# Refining a minibinder against ER membrane protein complex subunit 2

The target is ER membrane protein complex subunit 2 from the BOP clade of grasses, and the sequence used here may represent just one domain of it.

Target sequence: MAAAATATAAAADDEARLLRLEEQAEHGGGGAWEYLCLVRKLRARRPDPVLRIGLELLNNSSARSRLASEQWTLYEQVAVAAMDCQRLDVAKDCIGVLSKKFPGSARVGKFFWISA

The site is largely helical. The target's helices supply Arg40, Ser69, Glu70, Trp72, Thr73, Glu76, Ala106, Arg107, Val108 and Lys110, and its loops add Arg43, Phe102 and Ser105.

Starting binder, 69 residues: MSEAERLMNEFLDSEGEEAEKLHKKMLKLVKKDPGNFDSIRKLYEANLDRISVLKEEPFNELKKIAEAQ

All structures and outcomes here are computed predictions, not laboratory measurements. Each design is made from the best design so far and compared with it. The starting binder has no reliably predicted position on the target, so its contacts are unknown.

## Design 1: Asn47Glu

Binder Asn47 is a neutral, polar loop residue with no known partner, and glutamate gives the position a negative charge. The substitution is predicted to be harmful. The binder's placement remains uncertain, so no contact explains the loss.

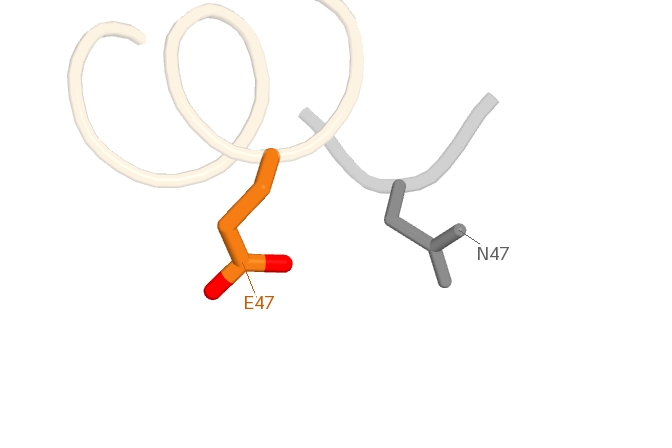
Asn47Glu in an overlay, with the old side chain gray and the new one orange; target residues, blue in these close-ups, are too distant to be drawn here. In every panel, a dashed line is a polar contact in that particular model; the text counts only contacts that most of the models share.

## Design 2: Ser52Met

Further along the binder's loop, small, polar Ser52 becomes a long, hydrophobic methionine. This design underperforms in silico. Methionine generally needs a nonpolar surface to rest against, but with the complex still undefined, there is no telling whether it finds one.

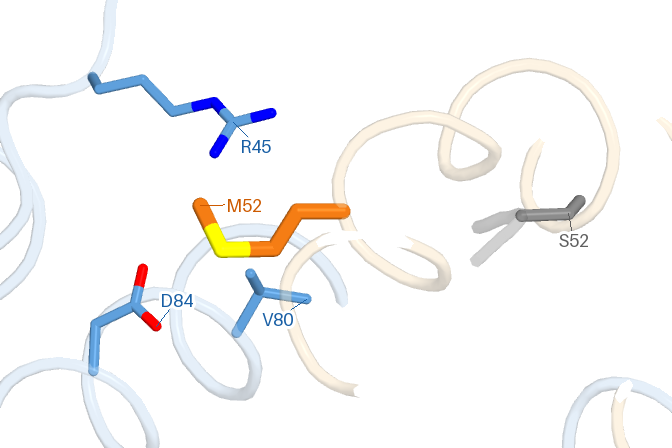
Ser52Met in an overlay, with target Arg45, Val80 and Asp84.

## Design 3: Glu56Ala

Glu56 lies in the binder's fourth helix. Alanine suits a helix but removes the charge and most of the side chain. The variant is predicted to bind worse and has no dependable binding geometry. Something about glutamate, perhaps its charge or reach, may be useful here.

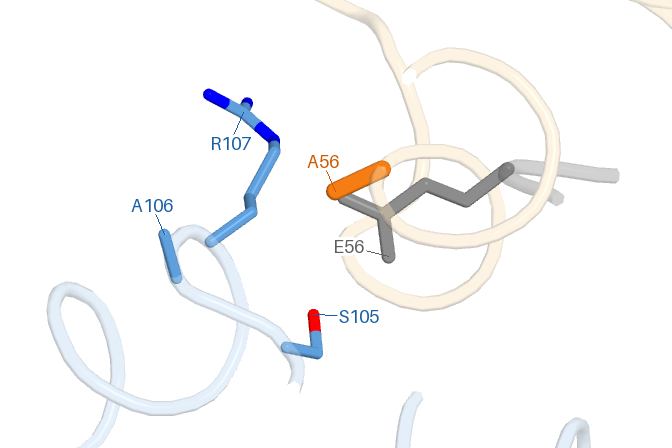
Glu56Ala, with target Ser105, Ala106 and Arg107.

## Design 4: Glu56Asp

Aspartate keeps the negative charge of binder Glu56 on a side chain one carbon shorter. The change is predicted to be harmful, and the binder again fails to settle. Charge alone seems insufficient, and length or helix preference may also matter.

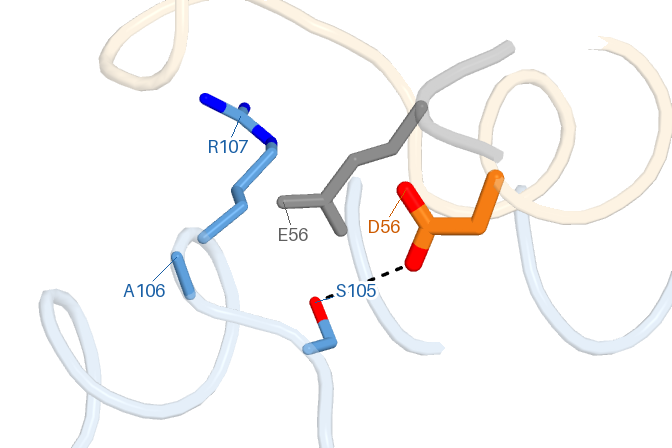
Glu56Asp, with target Ser105, Ala106 and Arg107.

## Design 5: Asp49Arg

Replacing Asp49 with arginine reverses a charge in the binder's loop and adds bulk. In silico, the result underperforms the starting binder. Neither version docks convincingly, which leaves the cause open.

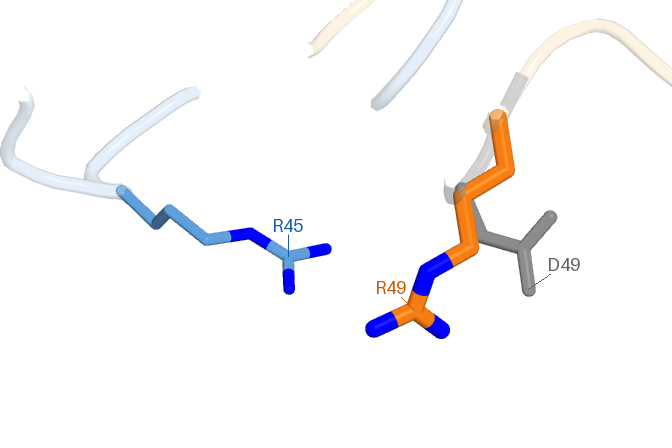
Asp49Arg in an overlay, with target Arg45.

## Design 6: Leu54Glu

Leu54 is a hydrophobic residue in the binder's fourth helix, and glutamate puts a charge in its place. Binding is predicted to be worse, with no trustworthy interface. If this position faces a nonpolar surface, the cost of taking water away from a carboxylate could be responsible.

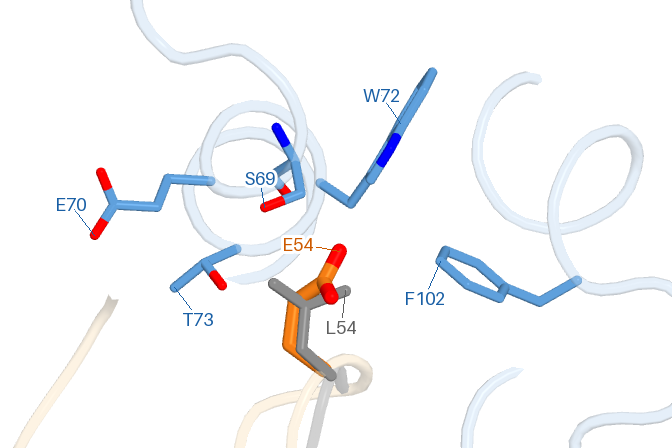
Leu54Glu, with target Ser69, Glu70, Trp72, Thr73 and Phe102.

## Design 7: Glu56Ser

Serine at binder position 56 offers a short, neutral side chain that can still form hydrogen bonds. The design underperforms in silico and its placement stays unresolved. Alanine, aspartate and serine are all shorter than glutamate, which suggests that reach matters.

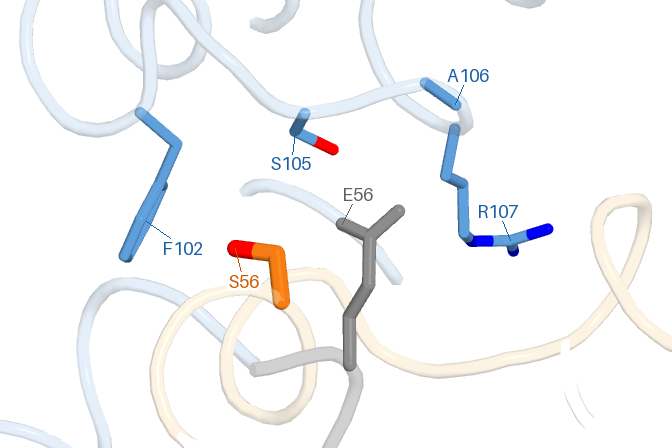
Glu56Ser, with target Phe102, Ser105, Ala106 and Arg107.

## Design 8: Leu54Phe

Phenylalanine keeps binder position 54 hydrophobic but exchanges leucine's branched side chain for a rigid ring. This is predicted to be harmful, and no clear complex emerges. Hydrophobicity by itself does not appear to be enough.

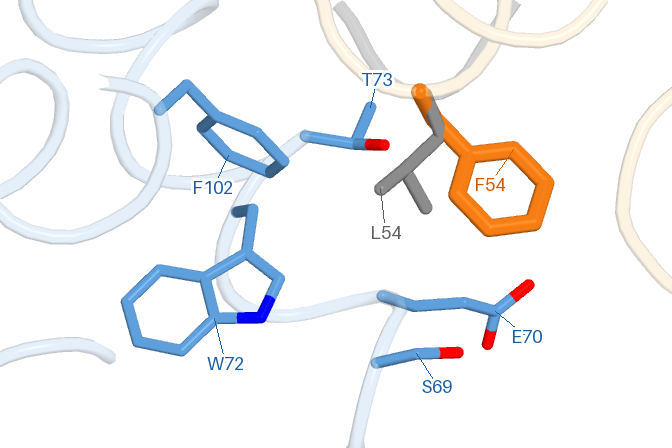
Leu54Phe, with target Ser69, Glu70, Trp72, Thr73 and Phe102.

## Design 9: Arg50Asp

Arg50, in the binder's loop, changes from a long positive residue to a short negative one. The substitution is predicted to be harmless but brings no gain, so it is not kept. Since both versions lack a defined interface, the tie says little about this position.

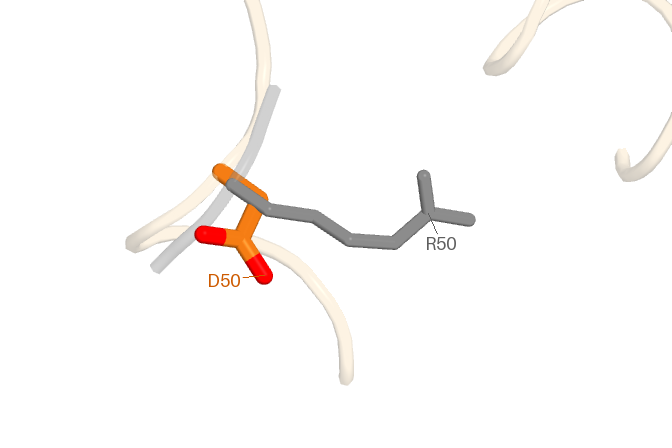
Arg50Asp in an overlay, with no target residue near enough to be drawn.

## Design 10: Leu54Met

Binder Leu54, which has no established contacts, becomes methionine, similar in size but unbranched and more flexible. This design is predicted to bind far better and becomes the best design so far.

The binder now takes a well-defined position, with Met54 against target Trp72 and Phe102. Methionine's pliable chain and polarizable sulfur generally pair well with aromatic rings. It probably adapts to this surface in a way that branched leucine, rigid phenylalanine and charged glutamate cannot.

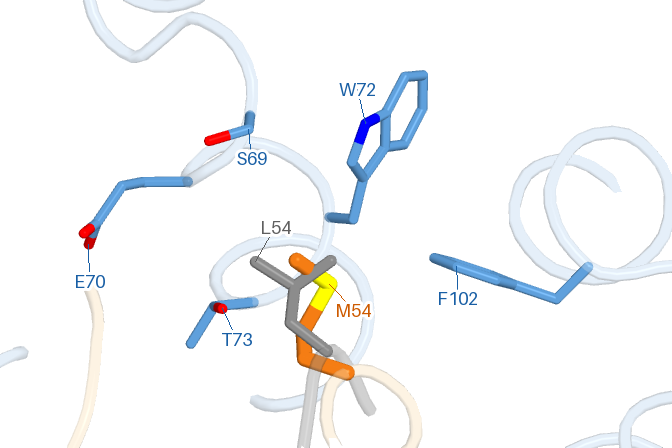
Leu54Met, with target Ser69, Glu70, Trp72, Thr73 and Phe102.

## Design 11: Met54Leu/Glu56Met

These substitutions restore leucine at binder position 54 and make position 56 nonpolar. Met54 rests on target Trp72 and Phe102. Glu56 lies against target Ser105 and hydrogen-bonds to it, as well as to the backbone of target Ala106 and Arg107.

The pair is predicted to be very harmful, and the defined interface disappears. Given design 10, the return to leucine could account for this alone. Methionine also cannot reproduce glutamate's hydrogen bonds, but its share of the loss is unknown.

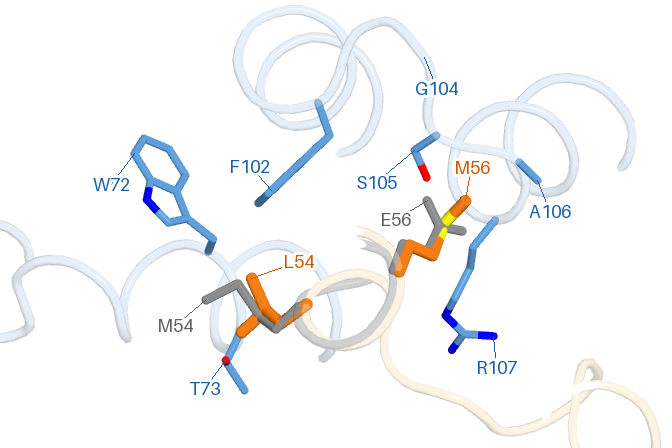
Met54Leu/Glu56Met overlaid on the earlier complex, with target residues including Trp72, Phe102, Ser105, Ala106 and Arg107.

## Design 12: Leu48Glu

Leu48, in the binder's loop, only grazes target Arg107. Swapping it for glutamate is predicted to be harmless, with no real advantage, and leucine stays. Glu48 does form a salt bridge with target Lys110. Such pairs often add little at a protein surface, where both charges already interact well with water.

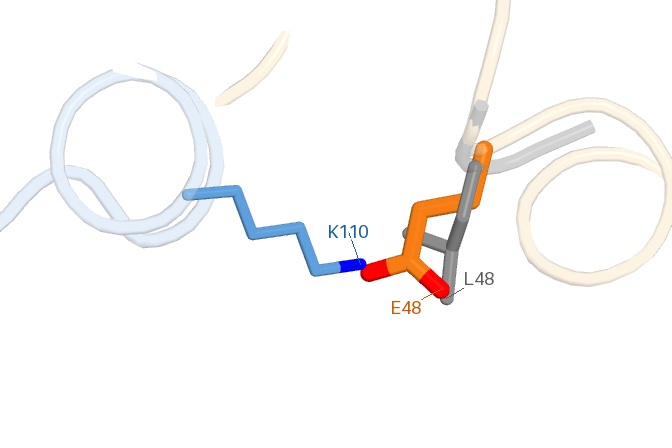
Leu48Glu, with target Lys110.

## Design 13: Glu57Met

Glu57, in the binder's fourth helix, has no consistent contact with the target. With methionine there, the design underperforms in silico.

Met57 does reach target Phe102, and the backbone of binder Gly16 gains a hydrogen bond to target Glu70. Meanwhile, binder Ser52 loses its hydrogen bond to target Glu76. These mixed changes do not clearly explain the result, but they show that an added hydrophobic contact need not improve a design.

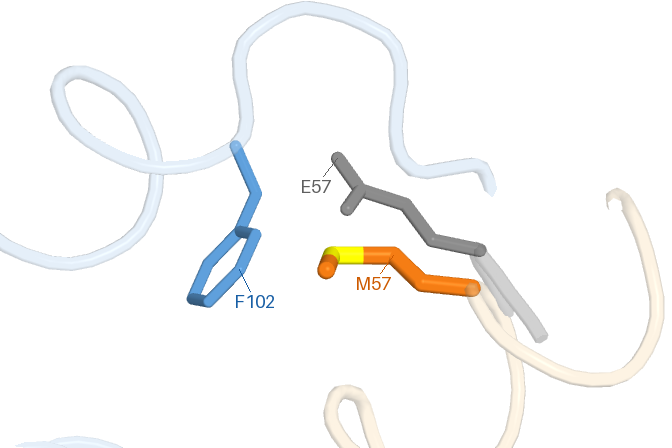
Glu57Met, with target Phe102.

## Design 14: Asp49Glu/Ile51Leu

Binder loop residues Asp49 and Ile51 each hydrogen-bond to target Arg107 through their backbone. One substitution lengthens the acid, and the other moves a hydrophobic branch outward.

Together they are predicted to make binding far worse, and the binder no longer has a definite position. Even similar side chains differ in the backbone shapes they prefer, so the loop may no longer present itself to target Arg107 in the same way. Neither substitution can be singled out.

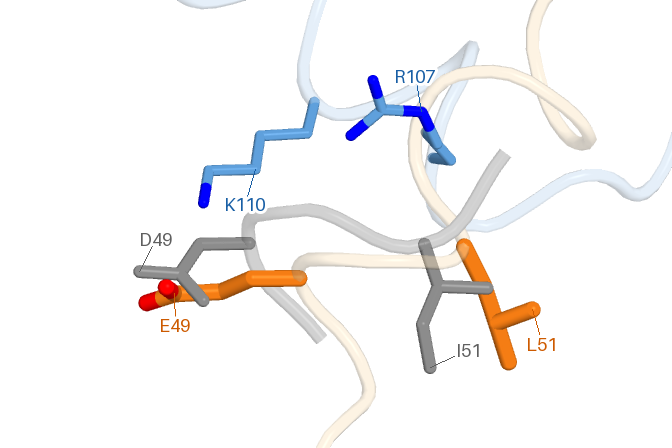
Asp49Glu/Ile51Leu overlaid on the earlier complex, with target Arg107 and Lys110.

## Design 15: Ile51Ser

Binder Ile51, whose backbone bonds to target Arg107, now becomes a small, polar serine. The substitution is predicted to be helpful and joins Met54 in the best design so far.

Ser51 keeps the backbone bond while the surrounding contacts shift. Binder Leu48 gains its own backbone bond to target Arg107, binder Arg50 leans on target Arg43, and binder Val53 meets target Trp72. Lost are the packing of binder Glu15 on target Arg40, that of binder Val53 on target Val108, and the hydrogen bond from binder Ser52 to target Glu76. A smaller side chain may let the loop settle more comfortably, a freedom that leucine would not have offered.

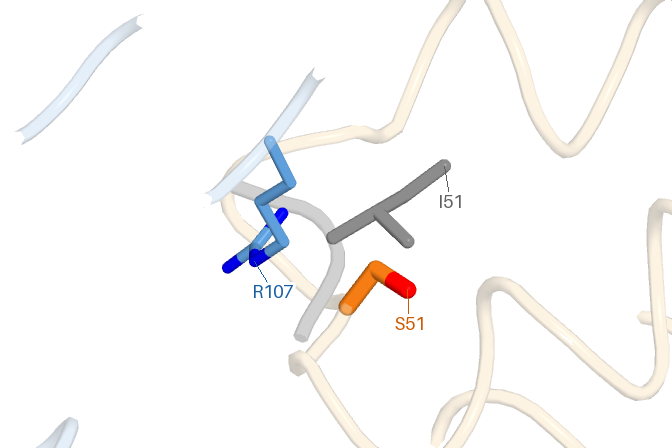
Ile51Ser, with target Arg107.

## Design 16: Leu48Arg/Val53Asp

This design puts a positive charge at binder position 48 and a negative one at 53. Leu48 bonds to target Arg107 through its backbone. Val53, in the fourth helix, nestles against target Trp72, Glu76 and Phe102, and its backbone bonds to that glutamate.

The variant underperforms by a wide margin in silico and loses its defined placement. Asp53 would bring a charge against aromatic rings and another acid, while Arg48 could be repelled by target Arg107 and Lys110. Either or both may be responsible.

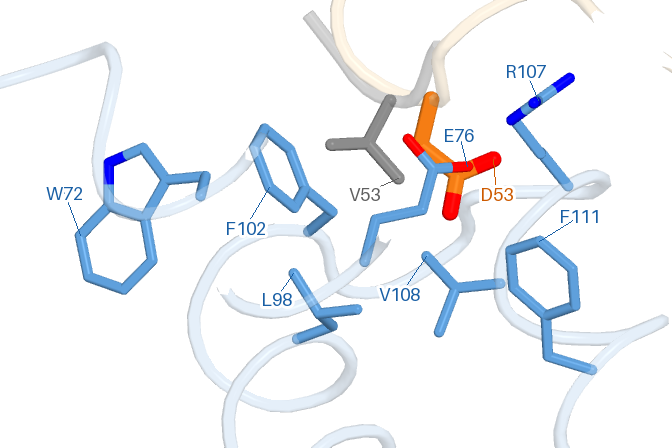
Leu48Arg/Val53Asp overlaid on the earlier complex, with target residues including Trp72, Glu76, Phe102, Arg107 and Val108.

## Design 17: Glu56Arg

Binder Glu56 lies against target Ser105 and hydrogen-bonds to it and to the backbone of target Ala106 and Arg107. Arginine is also long, but oppositely charged. This substitution is predicted to be very harmful, leaving no reliable complex.

Target Ser105 leads into a helix, and the first turn of a helix exposes backbone NH groups that welcome a carboxylate. Arginine donates hydrogen bonds where an acceptor seems to be needed. Taken with the other variants at 56, this suggests that the position needs both glutamate's reach and its acidic tip.

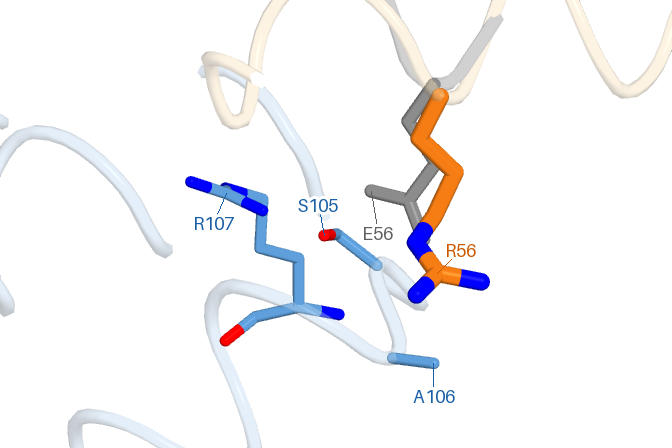
Glu56Arg overlaid on the earlier complex, with target Ser105, Ala106 and Arg107.

## Design 18: Ser52Asn/Val53Ile

Two neighboring binder residues grow a little while keeping their character. Ser52 makes only glancing contact with target Glu76 and Arg107. Val53 sits against target Trp72, Glu76 and Phe102, with a backbone bond to the glutamate. The new design outperforms the best design so far in silico, and both substitutions are kept.

Asn52 remains peripheral, brushing target Thr73, Glu76 and Arg107. Ile53 preserves valine's contacts and also reaches target Arg107 and Val108. Fuller packing by the extra carbon is a plausible explanation, although the two substitutions are not tested separately.

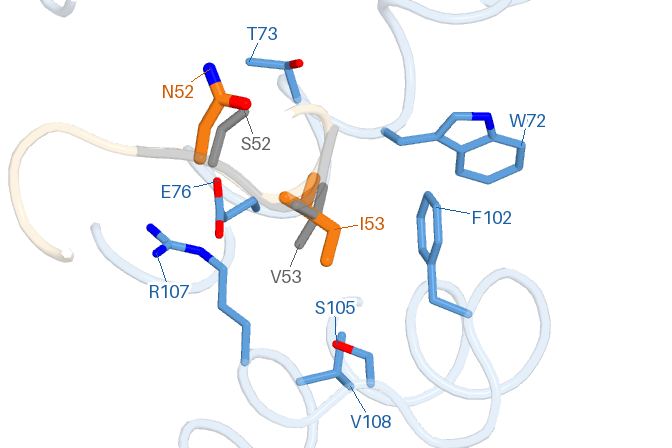
Ser52Asn/Val53Ile, with target Trp72, Thr73, Glu76, Phe102, Ser105, Arg107 and Val108.

## The resulting binder

Design 18 is the best overall, carrying Ile51Ser/Ser52Asn/Val53Ile/Leu54Met. It is predicted to bind far better than the starting binder, with a confidently modelled interface.

Final sequence: MSEAERLMNEFLDSEGEEAEKLHKKMLKLVKKDPGNFDSIRKLYEANLDRSNIMKEEPFNELKKIAEAQ

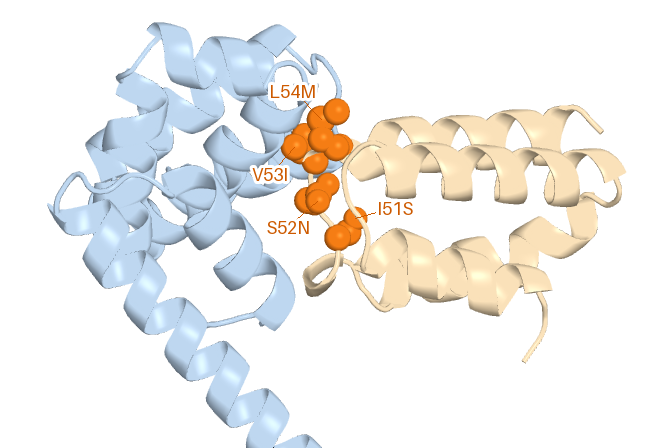
The whole final complex, with the target pale blue, the binder pale orange and the side chains that differ from the start shown as orange spheres.

## What this target wants from a binder

The predictions favor a snug hydrophobic pair over the target's aromatic patch. Binder position 54 does best with flexible methionine, which in the final complex rests on target Trp72. Isoleucine at binder position 53 covers target Trp72, Phe102 and Val108, touches target Arg107 and bonds through its backbone to target Glu76.

Beside this pair, the predictions favor glutamate at binder position 56, hydrogen-bonded to target Ser105 and the backbone of target Ala106 and Arg107. The preceding binder loop holds target Arg107 through the backbones of Leu48 and Ser51. A small side chain suits position 51, and polar asparagine is accommodated at 52.

Elsewhere, binder Asp13 and Glu15 form salt bridges with target Arg43 and Arg40, respectively, and the backbone of binder Gly16 bonds to target Glu70. These positions are untested. Like charges also remain close together, with binder Glu15 near target Glu70 and binder Arg50 against target Arg43.

The predictions argue against leucine, phenylalanine or glutamate at binder position 54, and against shortening Glu56 or reversing its charge. They also disfavor the pairs Asp49Glu/Ile51Leu and Leu48Arg/Val53Asp. Extra contacts at the margins, such as those from binder Glu48 or Met57, bring no predicted benefit, so the fit of the central residues appears to matter more than the number of contacts.